Designing a minibinder against a 2-dehydropantoate 2-reductase domain

The surface this binder covers combines an exposed beta strand, a neighboring patch of nonpolar side chains, and loops bearing arginine and aspartate. It belongs to a 2-dehydropantoate 2-reductase N-terminal domain-containing protein from Pseudomonadota.

Target sequence: MRVLVLGAGATGGYYGARMIQSGADVTFLVRAARATALDRNGLHVRAIRDPVHTRVRAVSSIAGATPFDLVLLSCKAYDLGTAIDAIRPAMETGACVLPLLNGVRHLDTLDAAFGKQKVLGGLCHISVTLDTDGSIRQVGTIDRLTFGRRSG

Our starting design, 91 residues long, lays its fourth strand along that target strand and its second helix across the patch.

Starting sequence: STITYVDYDESEDDEDIMEKIEKKAKEEAKKEGKKGPHSFEFILRDDDGNPVVIDLTLDEDGSVKFQFDLSSNNLKKVFKYFLLLLKLLLN

Nothing here is measured; structures and binding outcomes alike are computed. Each round alters the current lead, initially this design. Target residues are identified as such; all others are the binder's.

In round 1, p.Ser63Asn/p.Phe66Lys replaces strand residues touching target Arg150 and Phe147, respectively. Keep or toss?

Prediction: toss; binding worsens greatly. No reliable bound arrangement emerges. A lysine charge beside the nonpolar patch is a plausible cause, though the changes are not separated.

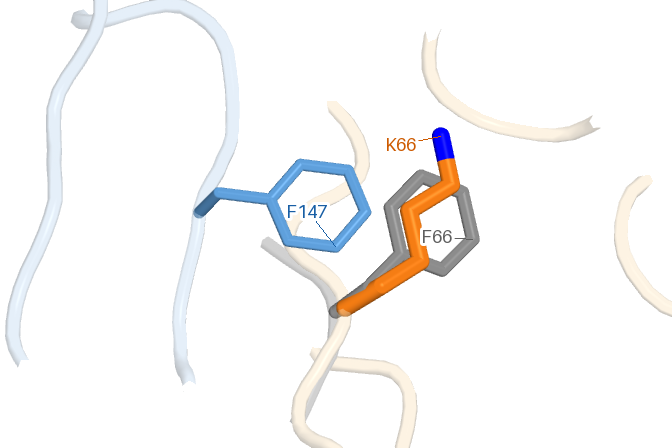
The p.Phe66Lys change beside target Phe147, with the old side chain gray, the new one orange and the target blue. The close-ups each come from a single predicted structure, whose polar contacts are dashed; the text follows the consensus of the predictions, so the two can differ.

Round 2 brings p.Gln67Leu/p.Leu70Asp. Strand residue Gln67 touches target Arg144 and hydrogen-bonds to target Thr146; loop residue Leu70 rests against target Asp143. Would we prefer this variant?

Prediction: no, the current lead binds far better. Leu67 cannot make glutamine's hydrogen bond. Asp70 forms a salt bridge with target Arg49, but probably repels target Asp143.

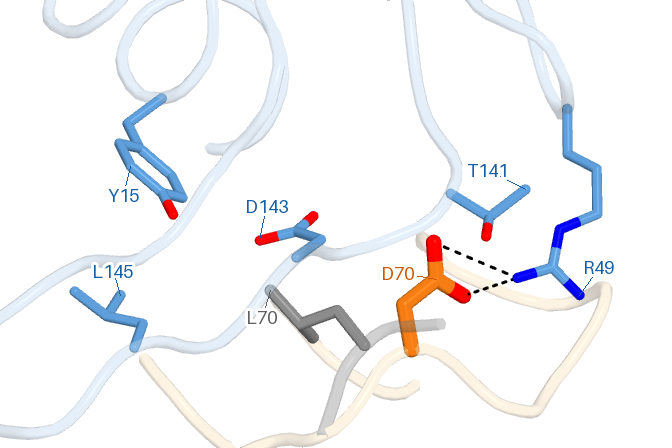
The p.Leu70Asp change near target Arg49, Asp143 and Leu145.

Round 3 tries p.Phe82Tyr/p.Leu90Asp in the helix. Phe82 nestles among target Met19, Leu98, Leu145 and Phe147, while Leu90 meets target Asp69 and Cys96. Does this strengthen or weaken the complex?

Prediction: it weakens it severely. The binder has no dependable placement, perhaps because burying a hydroxyl or carboxylate sacrifices favorable interactions with water.

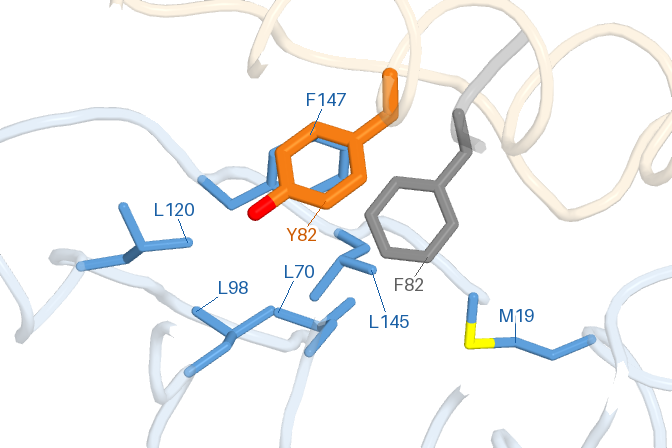
The p.Phe82Tyr change among target Met19, Leu98, Leu145 and Phe147.

In round 4, p.Val6Asp/p.Leu90Ile alters a loop valine without steady target contact and the leucine against target Asp69 and Cys96. Keep or toss?

Prediction: keep; binding improves, and both changes carry forward. Ile90 retains those partners, Asp6 finds none, and Ser71 gains a hydrogen bond to target Asp143's backbone. These contacts leave the gain largely unexplained.

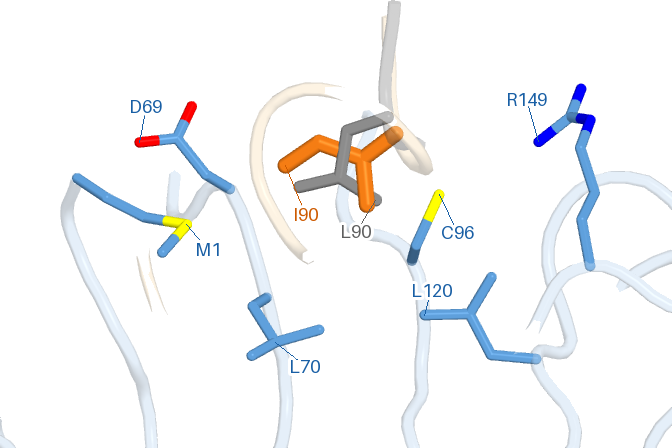
The p.Leu90Ile change beside target Asp69 and Cys96.

Round 5 offers p.Lys65Trp/p.Val78Ala. Strand residue Lys65 touches target Thr146; helix residue Val78 has no consistent target partner. Would this variant be preferred?

Prediction: yes, it binds better and becomes the current lead. Trp65 spreads across target Gly121, Phe147, Gly148 and Arg150. Glycines leave room for a broad ring, a likely advantage, though Ala78 may contribute.

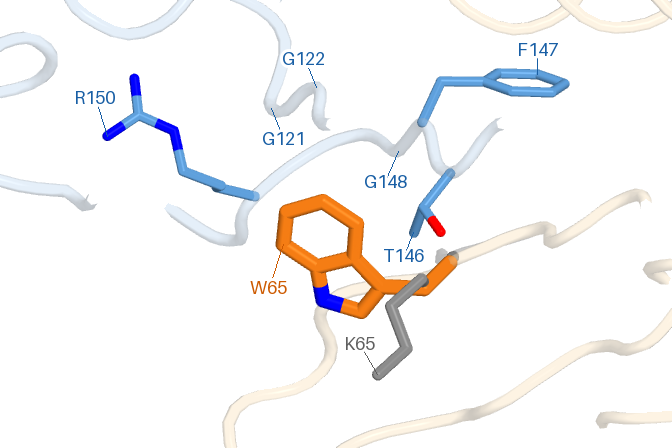
The p.Lys65Trp change near target Gly121, Phe147, Gly148 and Arg150.

Round 6 makes p.Phe66Ser/p.Ser71Lys. Phe66 lies against target Phe147, and the backbone of loop residue Ser71 hydrogen-bonds to target Arg49. Is the complex stronger or weaker?

Prediction: weaker. Both positions keep their backbone bonds, but Phe82 loses target Leu98. Serine still touches target Phe147, yet presumably buries less nonpolar surface than a ring.

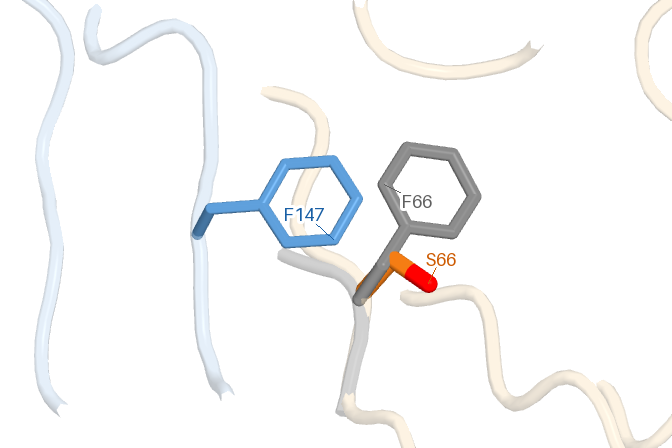
The p.Phe66Ser change beside target Phe147.

In round 7, p.Phe68Tyr/p.Leu86Pro replaces a strand residue touching target Phe147 and a helix residue touching target Leu98 and Phe147. Keep or toss?

Prediction: toss; binding is much worse. Tyr68 preserves its contacts, while Pro86 meets target Arg149 instead. Proline lacks the backbone hydrogen a helix needs, making it the likelier culprit.

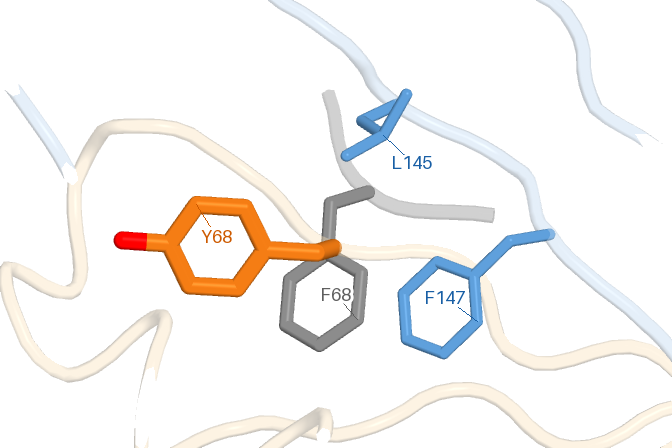
The p.Phe68Tyr change beside target Leu145 and Phe147.

Round 8 tries p.Phe68Ile/p.Phe79Asp, replacing the strand ring against target Phe147 and a helix ring against target Tyr15 and Arg18. Would we prefer it?

Prediction: no; the two bind about equally, so the current lead stays. Ile68 keeps its contacts. Asp79 forms a salt bridge with target Arg18, which may offset the lost packing.

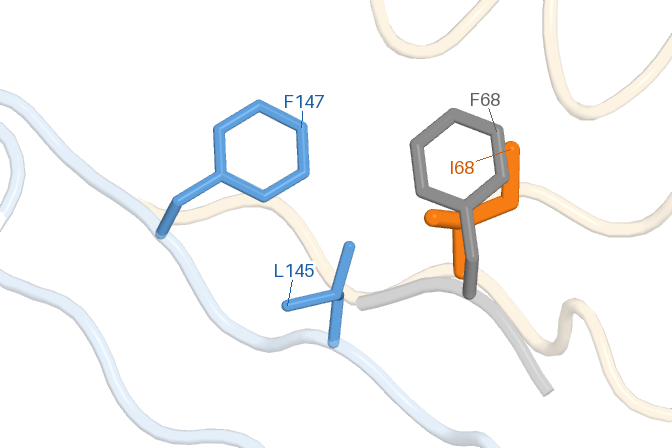
The p.Phe68Ile change beside target Leu145 and Phe147.

Round 9 brings p.Ser72Lys/p.Leu75Glu. Loop residue Ser72 grazes target Arg49, and helix residue Leu75 leans on target Arg49 and Asp50. Does this strengthen or weaken the complex?

Prediction: it does neither appreciably. Lys72 stays marginal, and Glu75 approaches target Asp50 and Asp143. The contacts do not explain why those like charges are tolerated.

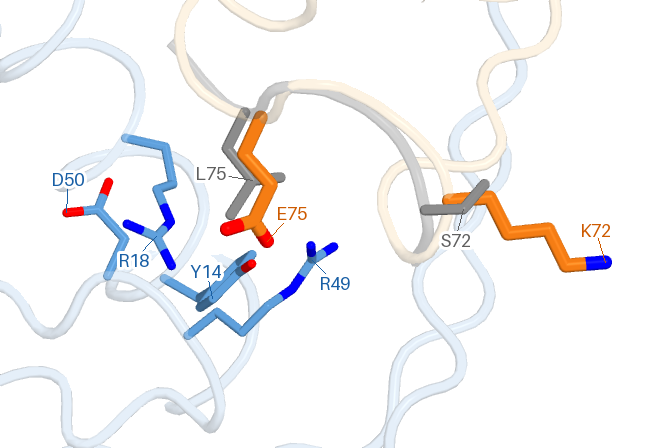
The p.Ser72Lys/p.Leu75Glu changes near target Arg18, Arg49 and Asp50.

In round 10, p.Phe66Pro/p.Phe79Tyr alters the strand ring on target Phe147 and the helix ring on target Tyr15 and Arg18. Keep or toss?

Prediction: toss; binding falls sharply. Tyr79 adds a hydrogen bond to target Asp143, and Pro66 still contacts target Phe147, but Val64 loses its backbone bond to target Arg149. Proline probably distorts the strand pairing.

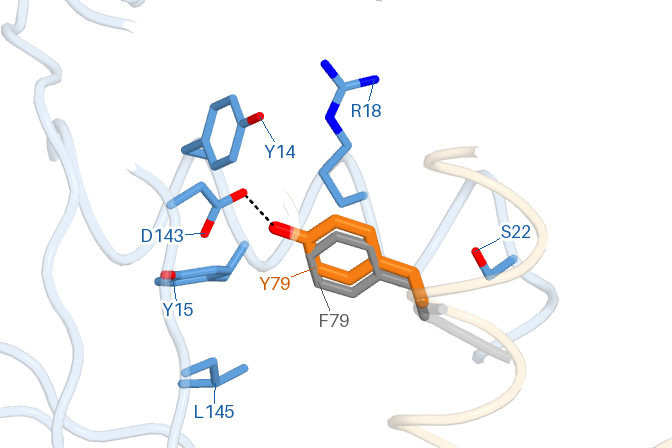
The p.Phe79Tyr change near target Tyr15, Arg18 and Asp143.

Round 11 offers p.Phe66Glu/p.Leu85Val, at residues reaching target Phe147 from the strand and helix. Would this variant be preferred?

Prediction: no, the current lead binds far better. Val85 still touches that ring, whereas Glu66 keeps only its backbone bond. As with lysine, a charge at position 66 seems ill suited to the nonpolar surroundings.

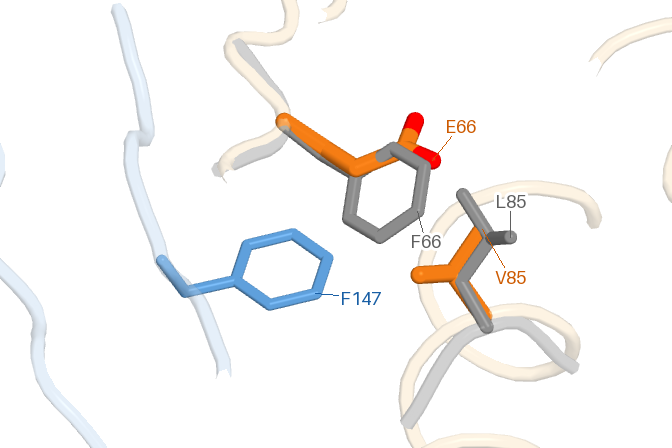
The p.Phe66Glu/p.Leu85Val changes around target Phe147.

Round 12 makes p.Ser71His/p.Asn73Ile in the loop. Ser71 bonds through its backbone to target Arg49, which Asn73 only brushes. Is the complex stronger or weaker?

Prediction: about the same. Both new residues make backbone bonds to target Arg49, and His71 also engages target Thr141 and Ile142. Extra contacts need not improve predicted binding.

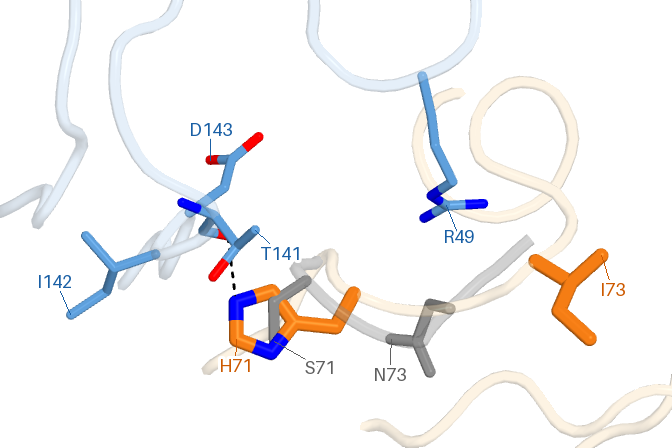
The p.Ser71His/p.Asn73Ile changes near target Arg49, Thr141 and Ile142.

Round 13 tries p.Ser63Ala/p.Leu86Ile. Ser63 touches target Arg150 and hydrogen-bonds to target Ser151's backbone; Leu86 meets target Leu98 and Phe147. Keep or toss?

Prediction: either; binding is essentially unaffected, and the current lead stays. Ala63 gives up the hydrogen bond, while Ile86 contacts target Met1, Leu70 and Phe147. The hydroxyl seems dispensable, and isoleucine an adequate nonpolar substitute.

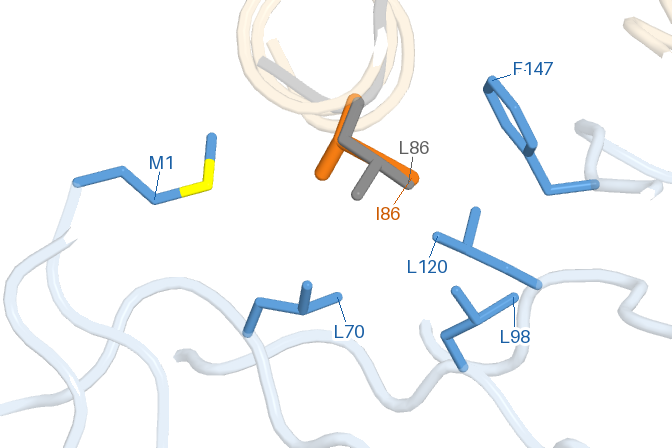
The p.Leu86Ile change among target Met1, Leu70, Leu98 and Phe147.

In round 14, p.Leu75Phe/p.Phe79Ala replaces the helix leucine against target Arg49 and Asp50 and the ring against target Tyr15 and Arg18. Would we prefer it?

Prediction: no, the current lead binds better. Phe75 reaches target Tyr14 and Arg18, but Ala79 hardly meets the target. Unlike aspartate, alanine offers no salt bridge in exchange for the ring, which may explain the loss.

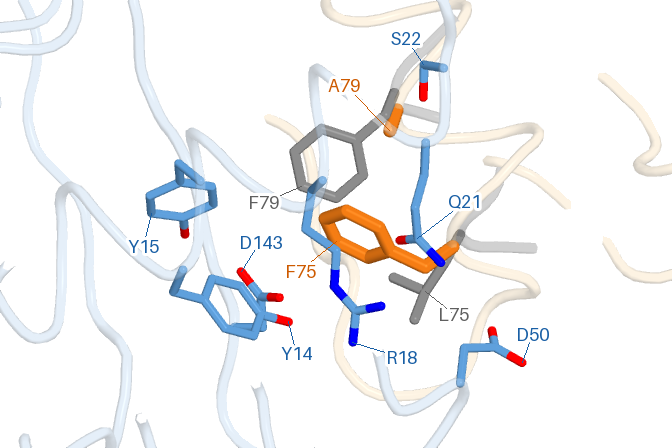
The p.Leu75Phe/p.Phe79Ala changes near target Tyr14, Tyr15, Arg18 and Asp50.

Round 15 brings p.Phe82Leu/p.Asn91Tyr. Phe82 contacts target Met19, Leu98, Leu145 and Phe147; terminal Asn91 skims target Arg149. Does this strengthen or weaken the complex?

Prediction: it does neither appreciably. Leu82 holds target Leu145 and Phe147, and Tyr91 makes no lasting target contact. A smaller nonpolar residue apparently suffices at position 82.

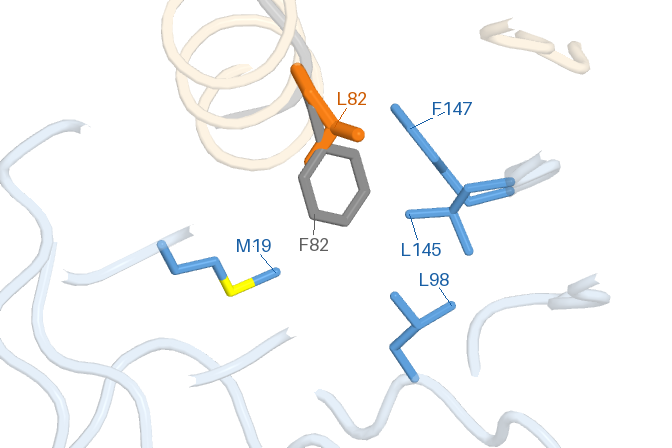
The p.Phe82Leu change among target Met19, Leu98, Leu145 and Phe147.

In round 16, p.Leu70Phe/p.Leu75Arg replaces the loop leucine on target Asp143 and Leu145 and the helix leucine on target Arg49 and Asp50. Keep or toss?

Prediction: keep; binding improves, making this the current lead. Phe70 retains its partners and adds target Tyr15. Arg75 forms a salt bridge with target Asp50 and hydrogen-bonds to target Arg49's backbone. Together these gains plausibly outweigh repulsion from target Arg18 and Arg49.

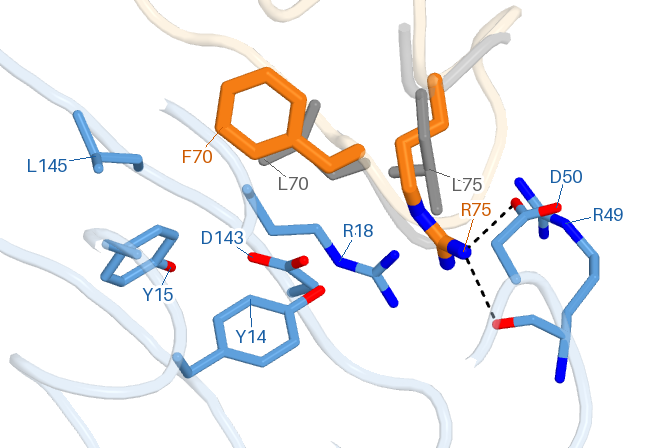
The p.Leu70Phe/p.Leu75Arg changes near target Tyr15, Arg18, Arg49, Asp50 and Asp143.

Round 17 offers p.Phe68Ile/p.Leu86Ile. Both old residues touch target Phe147, and Leu86 also meets target Met1 and Leu98. Would this variant be preferred?

Prediction: no; neither binds clearly better. Both isoleucines keep target Phe147, and Ile86 trades target Leu98 for target Leu70. Nonpolar character seems to matter more here than exact shape.

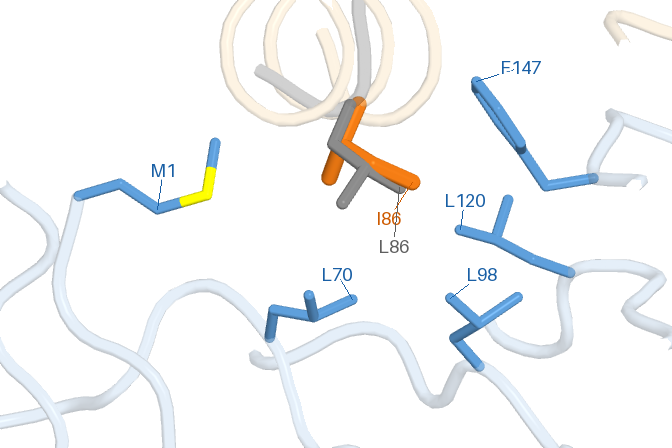
The p.Leu86Ile change near target Met1, Leu70, Leu98 and Phe147.

Round 18 makes p.Val64Leu/p.Gln67Glu in the strand. Val64 pairs backbones with target Arg149; Gln67 touches target Arg144 and hydrogen-bonds to target Thr146. Is the complex stronger or weaker?

Prediction: weaker. Both new residues make only glancing contact, and Glu67 forms no salt bridge with target Arg144. The strand pairing probably loosens, though either change could be responsible.

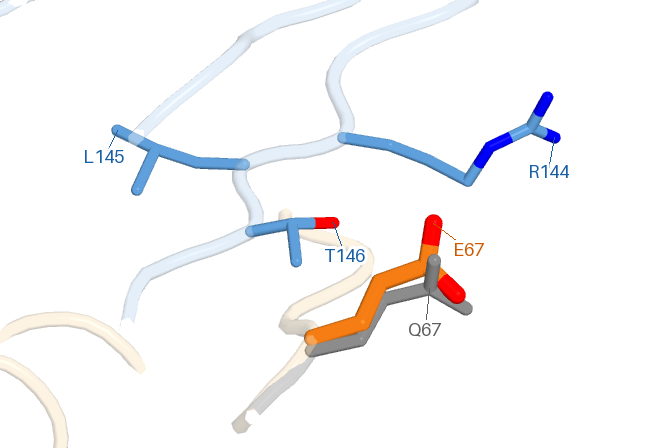
The p.Gln67Glu change beside target Arg144, Leu145 and Thr146.

The best design is therefore that of round 16, carrying p.Val6Asp/p.Lys65Trp/p.Leu70Phe/p.Leu75Arg/p.Val78Ala/p.Leu90Ile. It is predicted to bind far better than the start, with a confidently modelled interface.

Final sequence: STITYDDYDESEDDEDIMEKIEKKAKEEAKKEGKKGPHSFEFILRDDDGNPVVIDLTLDEDGSVWFQFDFSSNNRKKAFKYFLLLLKLLIN

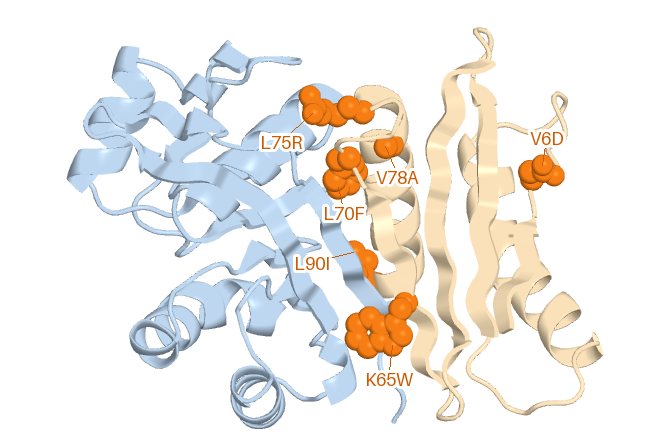
The whole final complex, with the target pale blue, the binder pale orange and side chains differing from the start as orange spheres.

What, then, does this target want? Because changes came in pairs, single-position preferences are inferences. The predictions favor backbone pairing from binder positions 64, 66, 68 and 70 to target Arg149, Phe147, Leu145 and Asp143, with Val64 and Gln67 retained. Around target Phe147 they favor a nonpolar cluster: Trp65, Phe66, Leu85 and Leu89, with phenylalanine or isoleucine at 68, phenylalanine or leucine at 82, and leucine or isoleucine at 86. Nearby, Ile90 suits the helix end.

Toward target Tyr15, Arg18 and Asp50, the predictions favor Phe70 together with Arg75, and either phenylalanine or a salt-bridging aspartate at 79. The loop at 71 to 73 tolerates some variety. They disfavor charged or small polar residues at 66, aspartate at 70 or 90, tyrosine at 82, Phe75 combined with Ala79, and proline within the contacting strand or helix.